The starting design was a 66-residue minibinder that laid its first helix across a largely helical face of the ATP synthase delta subunit from Chloroflexota.

Target sequence: MAVRGVAKRYARAVFDLAQEAGTIEAVQADLTTLANAVTDRVVGAFLTDPSVHEADKINAVRALFTGPEQQLTRSLAQMLVQRRRIDAAPEILEVYRDLALEARGIAIADVTTAVELSEQERAEVRQRLGSILGKQIELRTNVDPEIIGGLVARVGDQLIDGSVTTQLRAMRAALAH

Starting binder sequence: QSNLTPGQRRVLVLRVLIIIAIRAGKLKEFKELASEISEDDISFFKSIFNDEEKKLFEKWKKEAEQ

Predicted starting complex, target first:
Amino acid sequence: MAVRGVAKRYARAVFDLAQEAGTIEAVQADLTTLANAVTDRVVGAFLTDPSVHEADKINAVRALFTGPEQQLTRSLAQMLVQRRRIDAAPEILEVYRDLALEARGIAIADVTTAVELSEQERAEVRQRLGSILGKQIELRTNVDPEIIGGLVARVGDQLIDGSVTTQLRAMRAALAH
Amino acid sequence: QSNLTPGQRRVLVLRVLIIIAIRAGKLKEFKELASEISEDDISFFKSIFNDEEKKLFEKWKKEAEQ
């Protein structure tokens, strides 16, 4: 099973509880702390090493979150250790951030191009998508020289309609001159 | 079972908890562990902490000695 699918389930559950409690931002900060620990060379190696006693791993992750207001994240971290899924913490954070943006009405647009977008082109893509969708855009760009048509755009989990993609390609062509 | 002796396990756990305390800003938790920090542990931390973490470690060590 890819870490992505597990991360989505944990992130959704944690986000829903944080939203209900009005603690979205505080929980995001806690998840950032957890992800940093998991990716640290020394602490991360400790947390993922099968020769380290589970009790010691639980002690370590609980030590990150000692406040009574941090019970949600403390419980999540302990559960991830118990299920041998602590390695999912960085992706749980990334999915959680996306959920938080979406809750604020910000659309996340993933745009893949054959050649890197200039800063001017990025601004125009953001503006055009924002106009089309009626939302603020968090633009994420990636380069893949192998893509057909020179540009692919996705908002959320949905591929952007072909007519929108055509408009973005036309805009990019215009900016080239 | 672990391949670590009880002494080796204690050193490993202590080091991880100190790293966590420094990076998470947990002074109280650092102070609870500070008396267990050996000279070998200090050498280890100097090899892995950046300059800001080293400064914080030294500051908190002095605070724990009070």

Along that helix, binder residues L12, V13, V16, I19 and I20 covered a hydrophobic patch formed by target V42, V43, F46, A60, A63 and L64. Binder F44 and I48, from the third helix, also rested on target V42. Around the edges, binder R9 and R23 formed salt bridges with target D56 and D40, respectively, binder S2 hydrogen-bonded to the backbone of target S51, and binder K26 and E29 hydrogen-bonded to target T66.

All structures and binding outcomes described here came from computation, not experiment. Each round made substitutions in the baseline, the best binder up to that point, and was compared with it.

In round 1, swapping in R9I and K26R gave a far weaker predicted binder. R9, on the first helix, had lain against target H53 and paired with D56, while K26, in the following loop, had bonded to target T66. Isoleucine cannot form a salt bridge, and arginine is bulkier at its tip than lysine. The variant could not be placed reliably, however, so neither substitution could be singled out, and both were dropped.

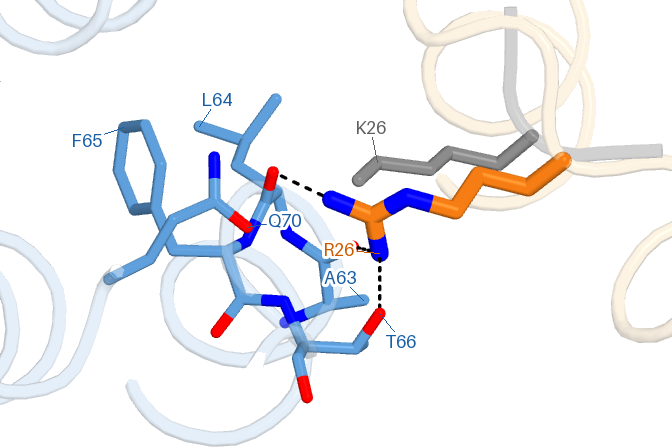
K26R beside target A63, L64, F65, T66 and Q70, with the old side chain in gray, the new one in orange and target residues in blue. In every panel, a dashed line is a polar contact in that particular model; the text counts only contacts that most of the models share.

Once A24Q was in the sequence in round 2, predicted affinity was higher. Near the end of the first helix, alanine had only grazed target L64, whereas the longer glutamine packed against it. Binder K26 also gained a hydrogen bond to the backbone of target A63, although I20 lost contact with target V43. Fuller coverage of the patch's edge probably explained the gain, and A24Q joined the baseline.

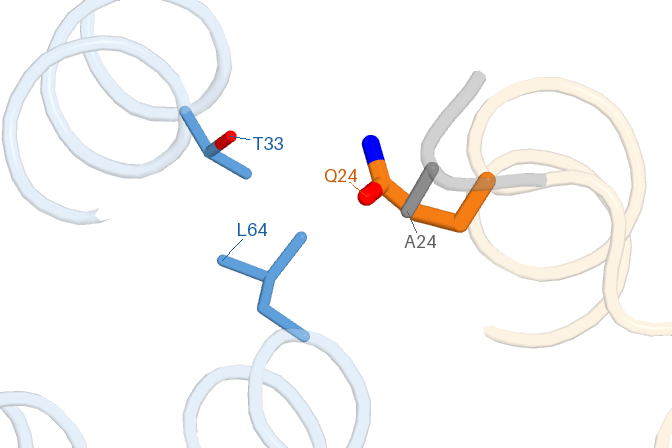
A24Q with target T33 and L64.

The N3Y and K26W variant of round 3 was predicted to bind far worse. N3, in the N-terminal loop, had only brushed target S51, but K26 had bonded to target T66 and the backbone of A63. A rigid indole may have fitted poorly there, but no dependable pose emerged to test that idea or to clear N3Y. The baseline stayed.

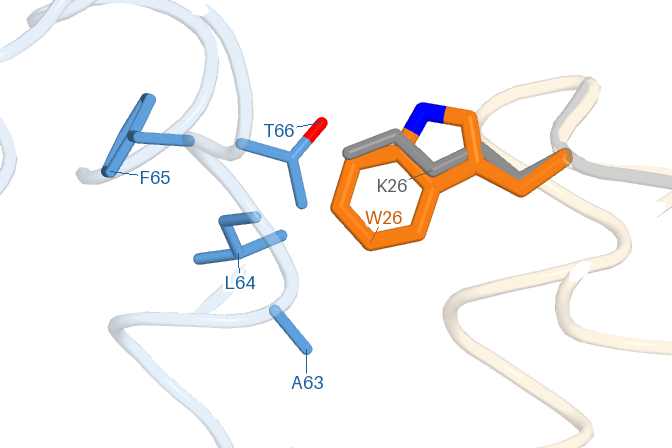
K26W, laid onto the earlier design's pose, with target A63, L64, F65 and T66.

Swapping in Q1S and L12R in round 4 produced a stronger predicted binder. Residue 1 remained marginal, near target S51. On the first helix, R12 kept leucine's packing on target F46 and added a salt bridge to D49. Arginine suits such a boundary, since its hydrocarbon stem can cover a ring while its charged end reaches an acid. It was the likelier contributor, though not tested alone, and both substitutions were carried forward.

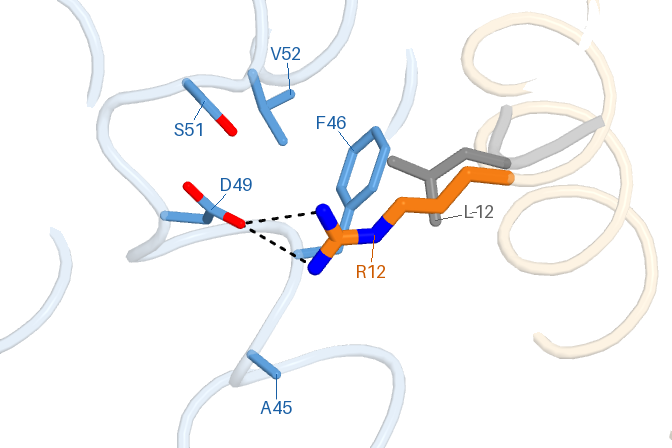
L12R with target A45, F46, D49, S51 and V52.

With I22V in place in round 5, predicted affinity was essentially unchanged. Although position 22 lay on the first helix, neither residue made lasting contact with the target, so removing a methyl group apparently mattered little. I22 was retained.

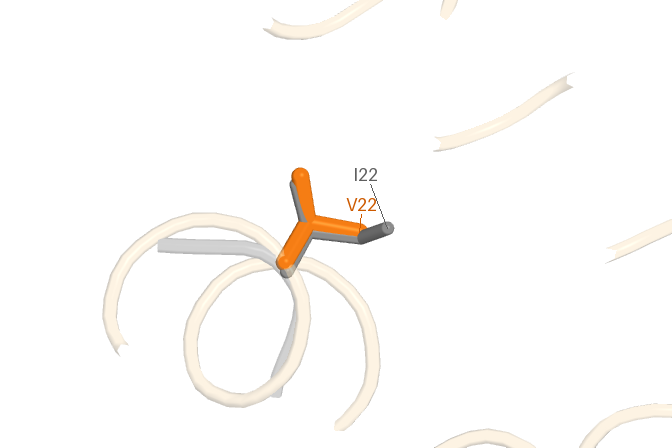
I22V, with no target residue close enough to be drawn.

The L17Y variant of round 6 was expected to bind about as well as the baseline. Leucine, midway along the first helix, had skimmed target N59, A60 and A63. Tyrosine packed on N59 and A60, but binder R9 lost a hydrogen bond to target H53. The added contact brought no net benefit, and L17 stayed.

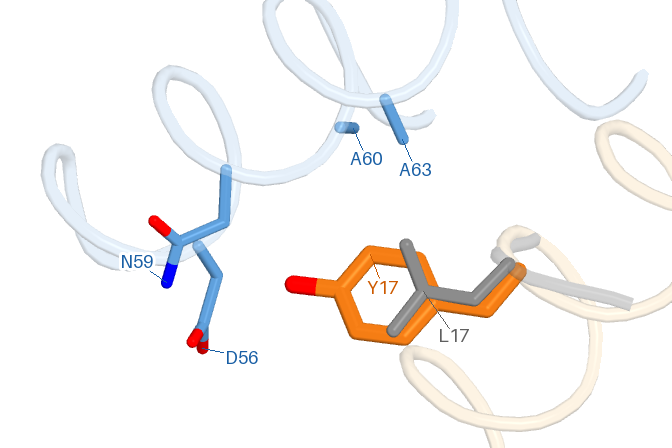
L17Y with target D56, N59, A60 and A63.

In round 7, introducing R12W and Q24L left the binder weaker in the prediction. W12 packed on target F46, D49 and V52 but gave up the salt bridge to D49. L24 reached target T33 as well as L64, while binder K26 lost a hydrogen bond to the L64 backbone. Extra nonpolar contact seemed a poor exchange for these polar interactions, and the pair was rejected.

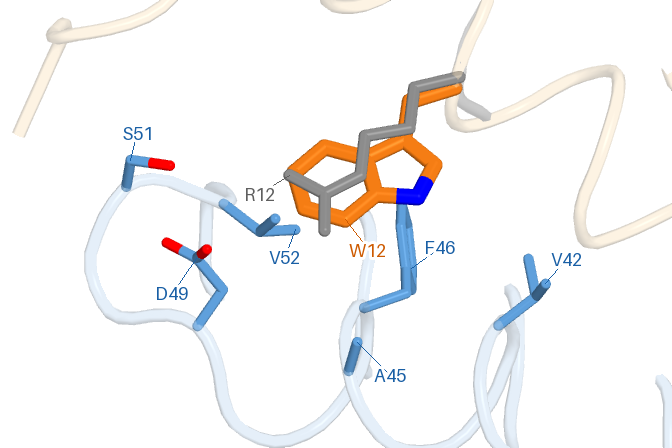
R12W with target V42, A45, F46, D49, S51 and V52.

After R9S and K26Y were introduced in round 8, computed affinity stayed about level. Serine lost arginine's packing and hydrogen bond at target H53. Y26 kept a hydrogen bond to the target L64 backbone and packed on L64 and T66, in place of lysine's bonds to A63 and T66, while binder Q24 came off L64. Thus R9 appeared dispensable and position 26 could accept an aromatic ring, although opposing effects may have cancelled. Neither substitution was kept.

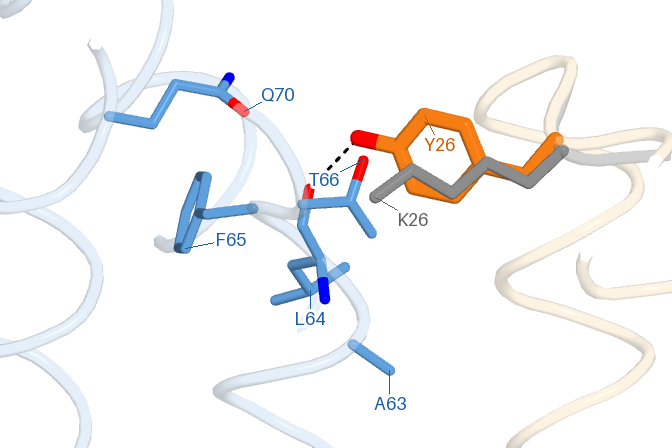
K26Y with target A63, L64, F65, T66 and Q70.

The V13M and V16E variant of round 9 was predicted to bind far more weakly. In the first helix, V13 had packed on target F46 and D56, and V16 on target V43 and F46. No trustworthy pose was obtained. Burying a carboxylate against the hydrophobic patch would be costly, which made V16E the main suspect, but V13M could not be excluded. Both valines remained.

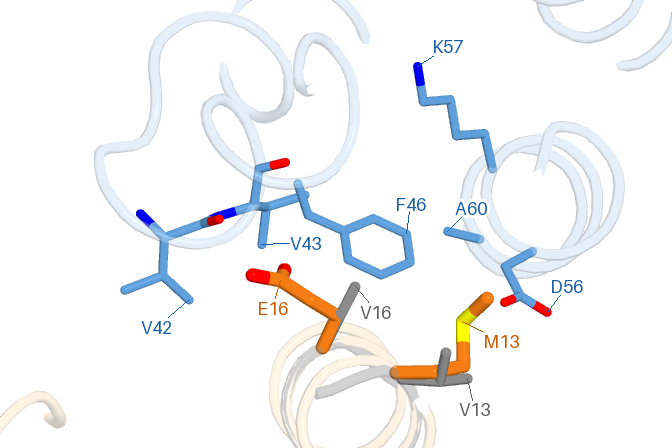
V13M and V16E, laid onto the earlier design's pose, with target V42, V43, F46, D56, K57 and A60.

Swapping in V13K and S38T in round 10 yielded a binder predicted to be stronger. K13 preserved valine's packing on target F46 and D56 and added a salt bridge to D56, although binder R9 lost its hydrogen bond to target H53. Loop position 38 stayed off the interface. The gain therefore probably came from lysine, which like R12 combined a nonpolar stem with a well-placed charge. Both substitutions entered the baseline.

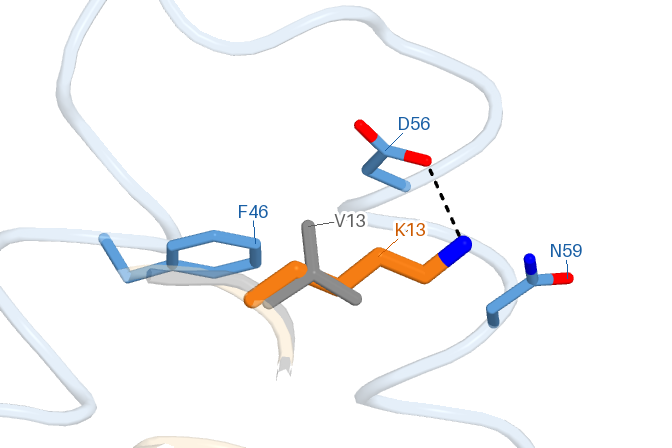
V13K with target F46, D56 and N59.

Once S1Q and L4I were present in round 11, predicted affinity hardly moved. In the N-terminal loop, residue 1 lost its faint contact with target S51 and residue 4 gained one. Neither substitution was adopted. That glutamine could return without evident cost supported L12R as the source of the round 4 gain.

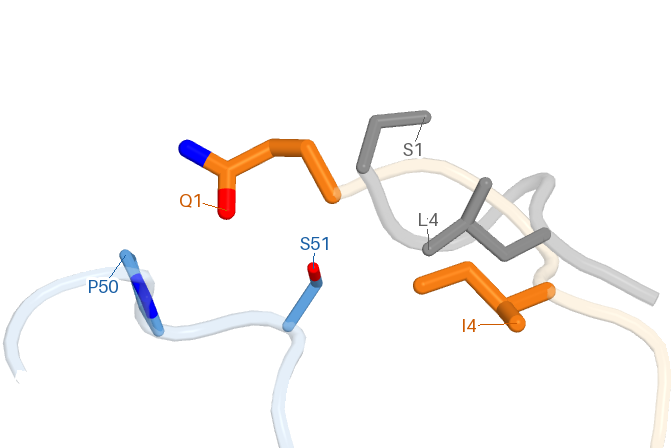
S1Q and L4I with target P50 and S51.

The K26M variant of round 12 was modelled as binding worse. Lysine had packed on target T66 and hydrogen-bonded to both T66 and the A63 backbone, whereas methionine only packed on target L64. Methionine is similar in length but has no side-chain donor, so this single substitution suggested that polar contact mattered here, consistent with the tolerated Y26 having kept a backbone bond. K26 was retained.

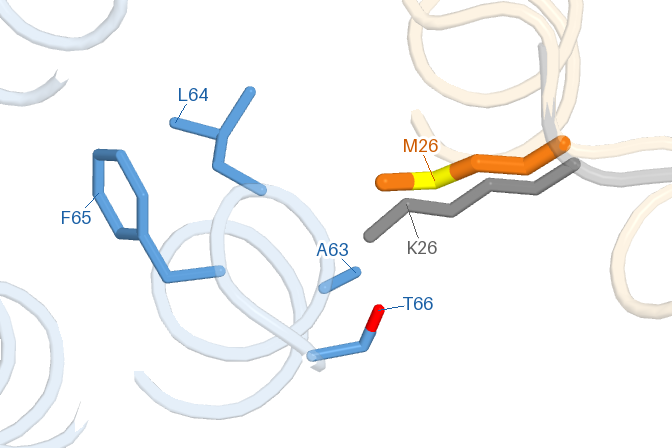
K26M with target A63, L64, F65 and T66.

In round 13, swapping in L4Q left predicted binding much like the baseline's. Leucine had no persistent target contact, and glutamine merely brushed target S51. This loop position seemed indifferent to polarity, and L4 stayed.

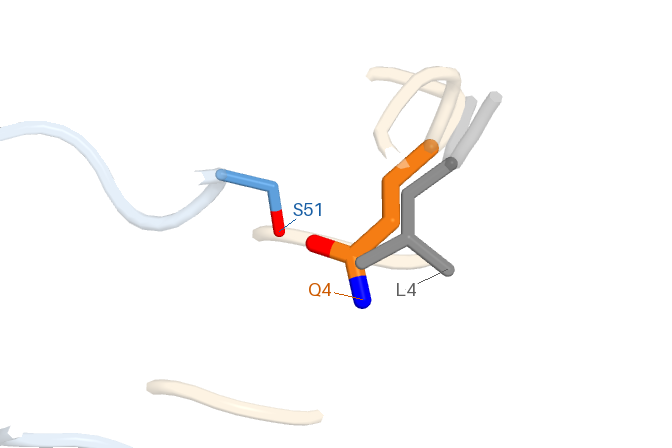
L4Q with target S51.

With I20W in the sequence in round 14, predicted affinity was far lower. Isoleucine had nestled against target A60, A63 and L64, but tryptophan kept only L64, and binder K26 lost its packing on target T66. New hydrogen bonds from binder S2 to the target S51 backbone and from R9 to target H53 did not compensate. The indole was probably too large to seat on the two alanines, and the substitution was discarded.

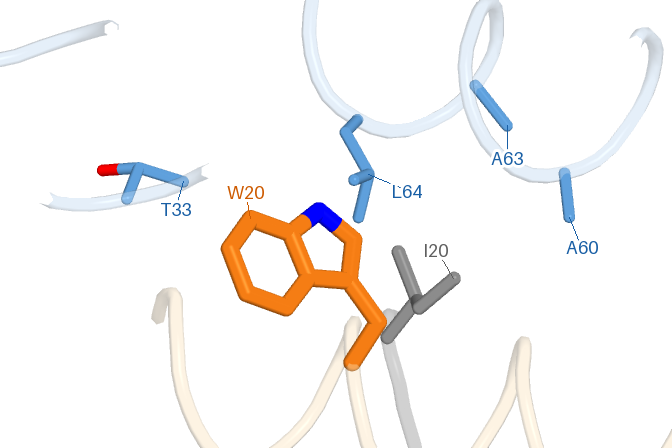
I20W with target T33, A60, A63 and L64.

The L4I and R23Q variant of round 15 was expected to bind less well. I4 again only grazed target S51. Late in the first helix, Q23 reduced the salt bridge with target D40 to a neutral hydrogen bond. Elsewhere, binder R9 paired with target D56 and I20 regained target V43, while K13 lost target F46. Since L4I had appeared harmless in round 11, the missing charge was the likely cause. The baseline was unchanged.

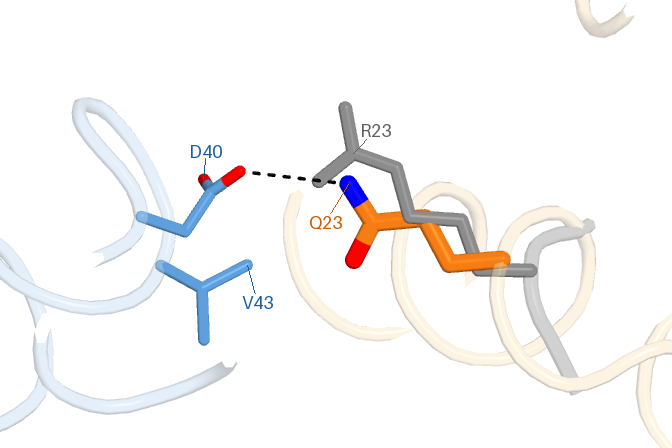
R23Q with target D40 and V43.

Swapping in S2P and R9L in round 16 gave a binder predicted to match the baseline. Proline, like serine, lay only loosely against target S51, and L9 packed on target V52 instead of H53. As in round 8, arginine seemed unnecessary at position 9, which left the round 1 result unexplained by its loss alone. Neither substitution was carried forward.

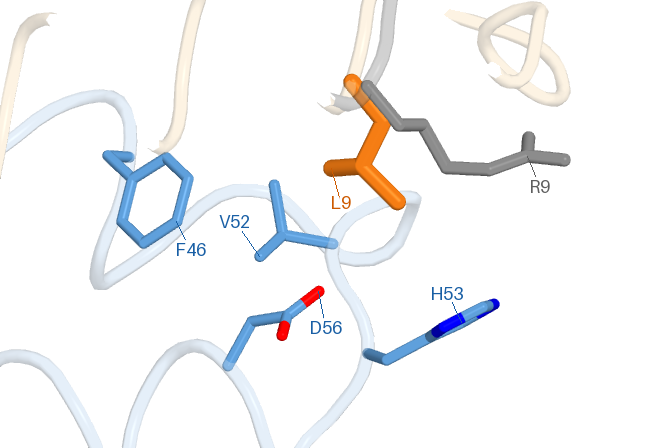
R9L with target F46, V52, H53 and D56.

Once R12L and K13L were made in round 17, computed affinity was lower. Both leucines packed on target F46, and L13 also touched D56 and N59. However, their predecessors' salt bridges to target D49 and D56 disappeared, along with R12's hydrogen bond to the target A45 backbone. Binder R9 picked up D56, while K26 lost its packing on target T66. Covering F46 apparently worked better with charged residues at these positions, and both were retained.

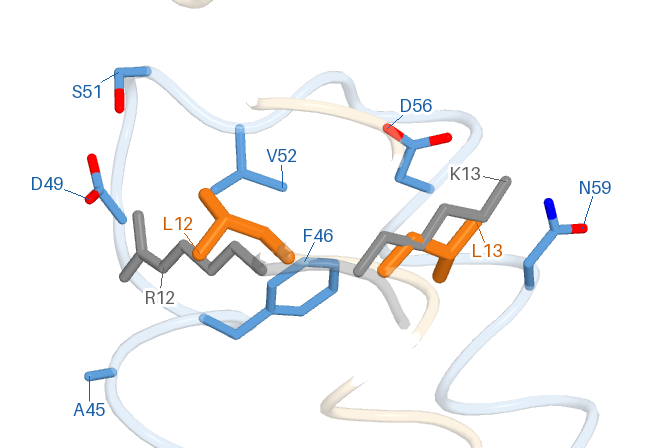
R12L and K13L with target A45, F46, D49, S51, V52, D56 and N59.

The Q24M and K26H variant of round 18 was predicted to bind worse. M24 added target T33 to the L64 contact, but H26 only packed on target T66, without lysine's hydrogen bonds to T66 and the A63 backbone. Their loss was a plausible cause, as in round 12, though Q24M may have contributed. The pair was not kept.

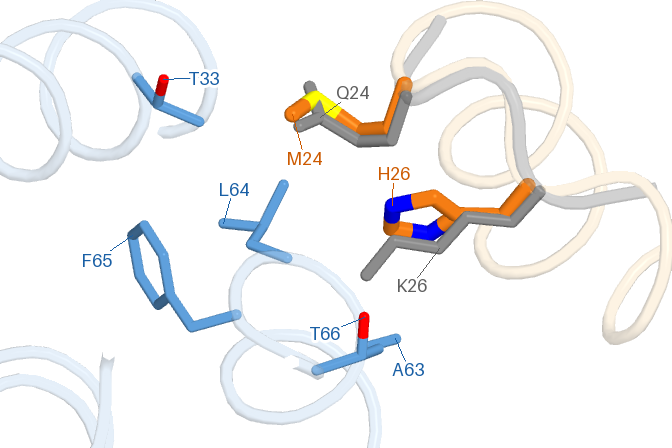
Q24M and K26H with target T33, A63, L64, F65 and T66.

The best design overall was that of round 10, carrying Q1S, L12R, V13K, A24Q and S38T. It had a confidently modelled interface and was predicted to bind far better than the starting design.

Final binder sequence: SSNLTPGQRRVRKLRVLIIIAIRQGKLKEFKELASEITEDDISFFKSIFNDEEKKLFEKWKKEAEQ

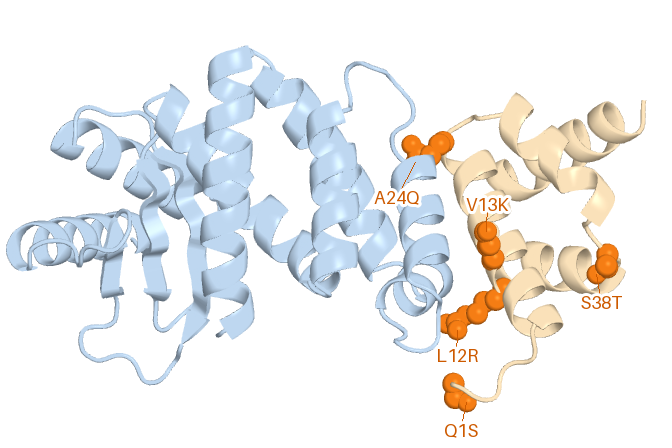
The final complex, with the target in pale blue, the binder in pale orange and side chains that differ from the start as orange spheres.

Against this target, the predictions favored a compact hydrophobic center bordered by long polar side chains. Binder V16, I19 and I20 covered target V42, V43, F46, A60, A63 and L64, with binder F44 and I48 supporting the contact at V42. Around them, positive charges were preferred opposite the target's aspartates: R12 for D49, K13 for D56 and R23 for D40, with the stems of R12 and K13 also covering target F46. At the far edge, Q24 outperformed alanine against target L64, and position 26 did best when it hydrogen-bonded to the target's A63–T66 stretch, as lysine did.

The predictions argued against a bulky aromatic at position 20, removal of the bordering charges and loss of hydrogen bonding at position 26. Less certainly, they also disfavored an acid at position 16. The substitutions tried at positions 1, 2, 4, 17 and 22 offered little, and position 9 tolerated serine or leucine in the pairs tested. More packing alone did not reliably improve predicted binding, whereas side chains that kept their packing and added a salt bridge appeared in improved designs.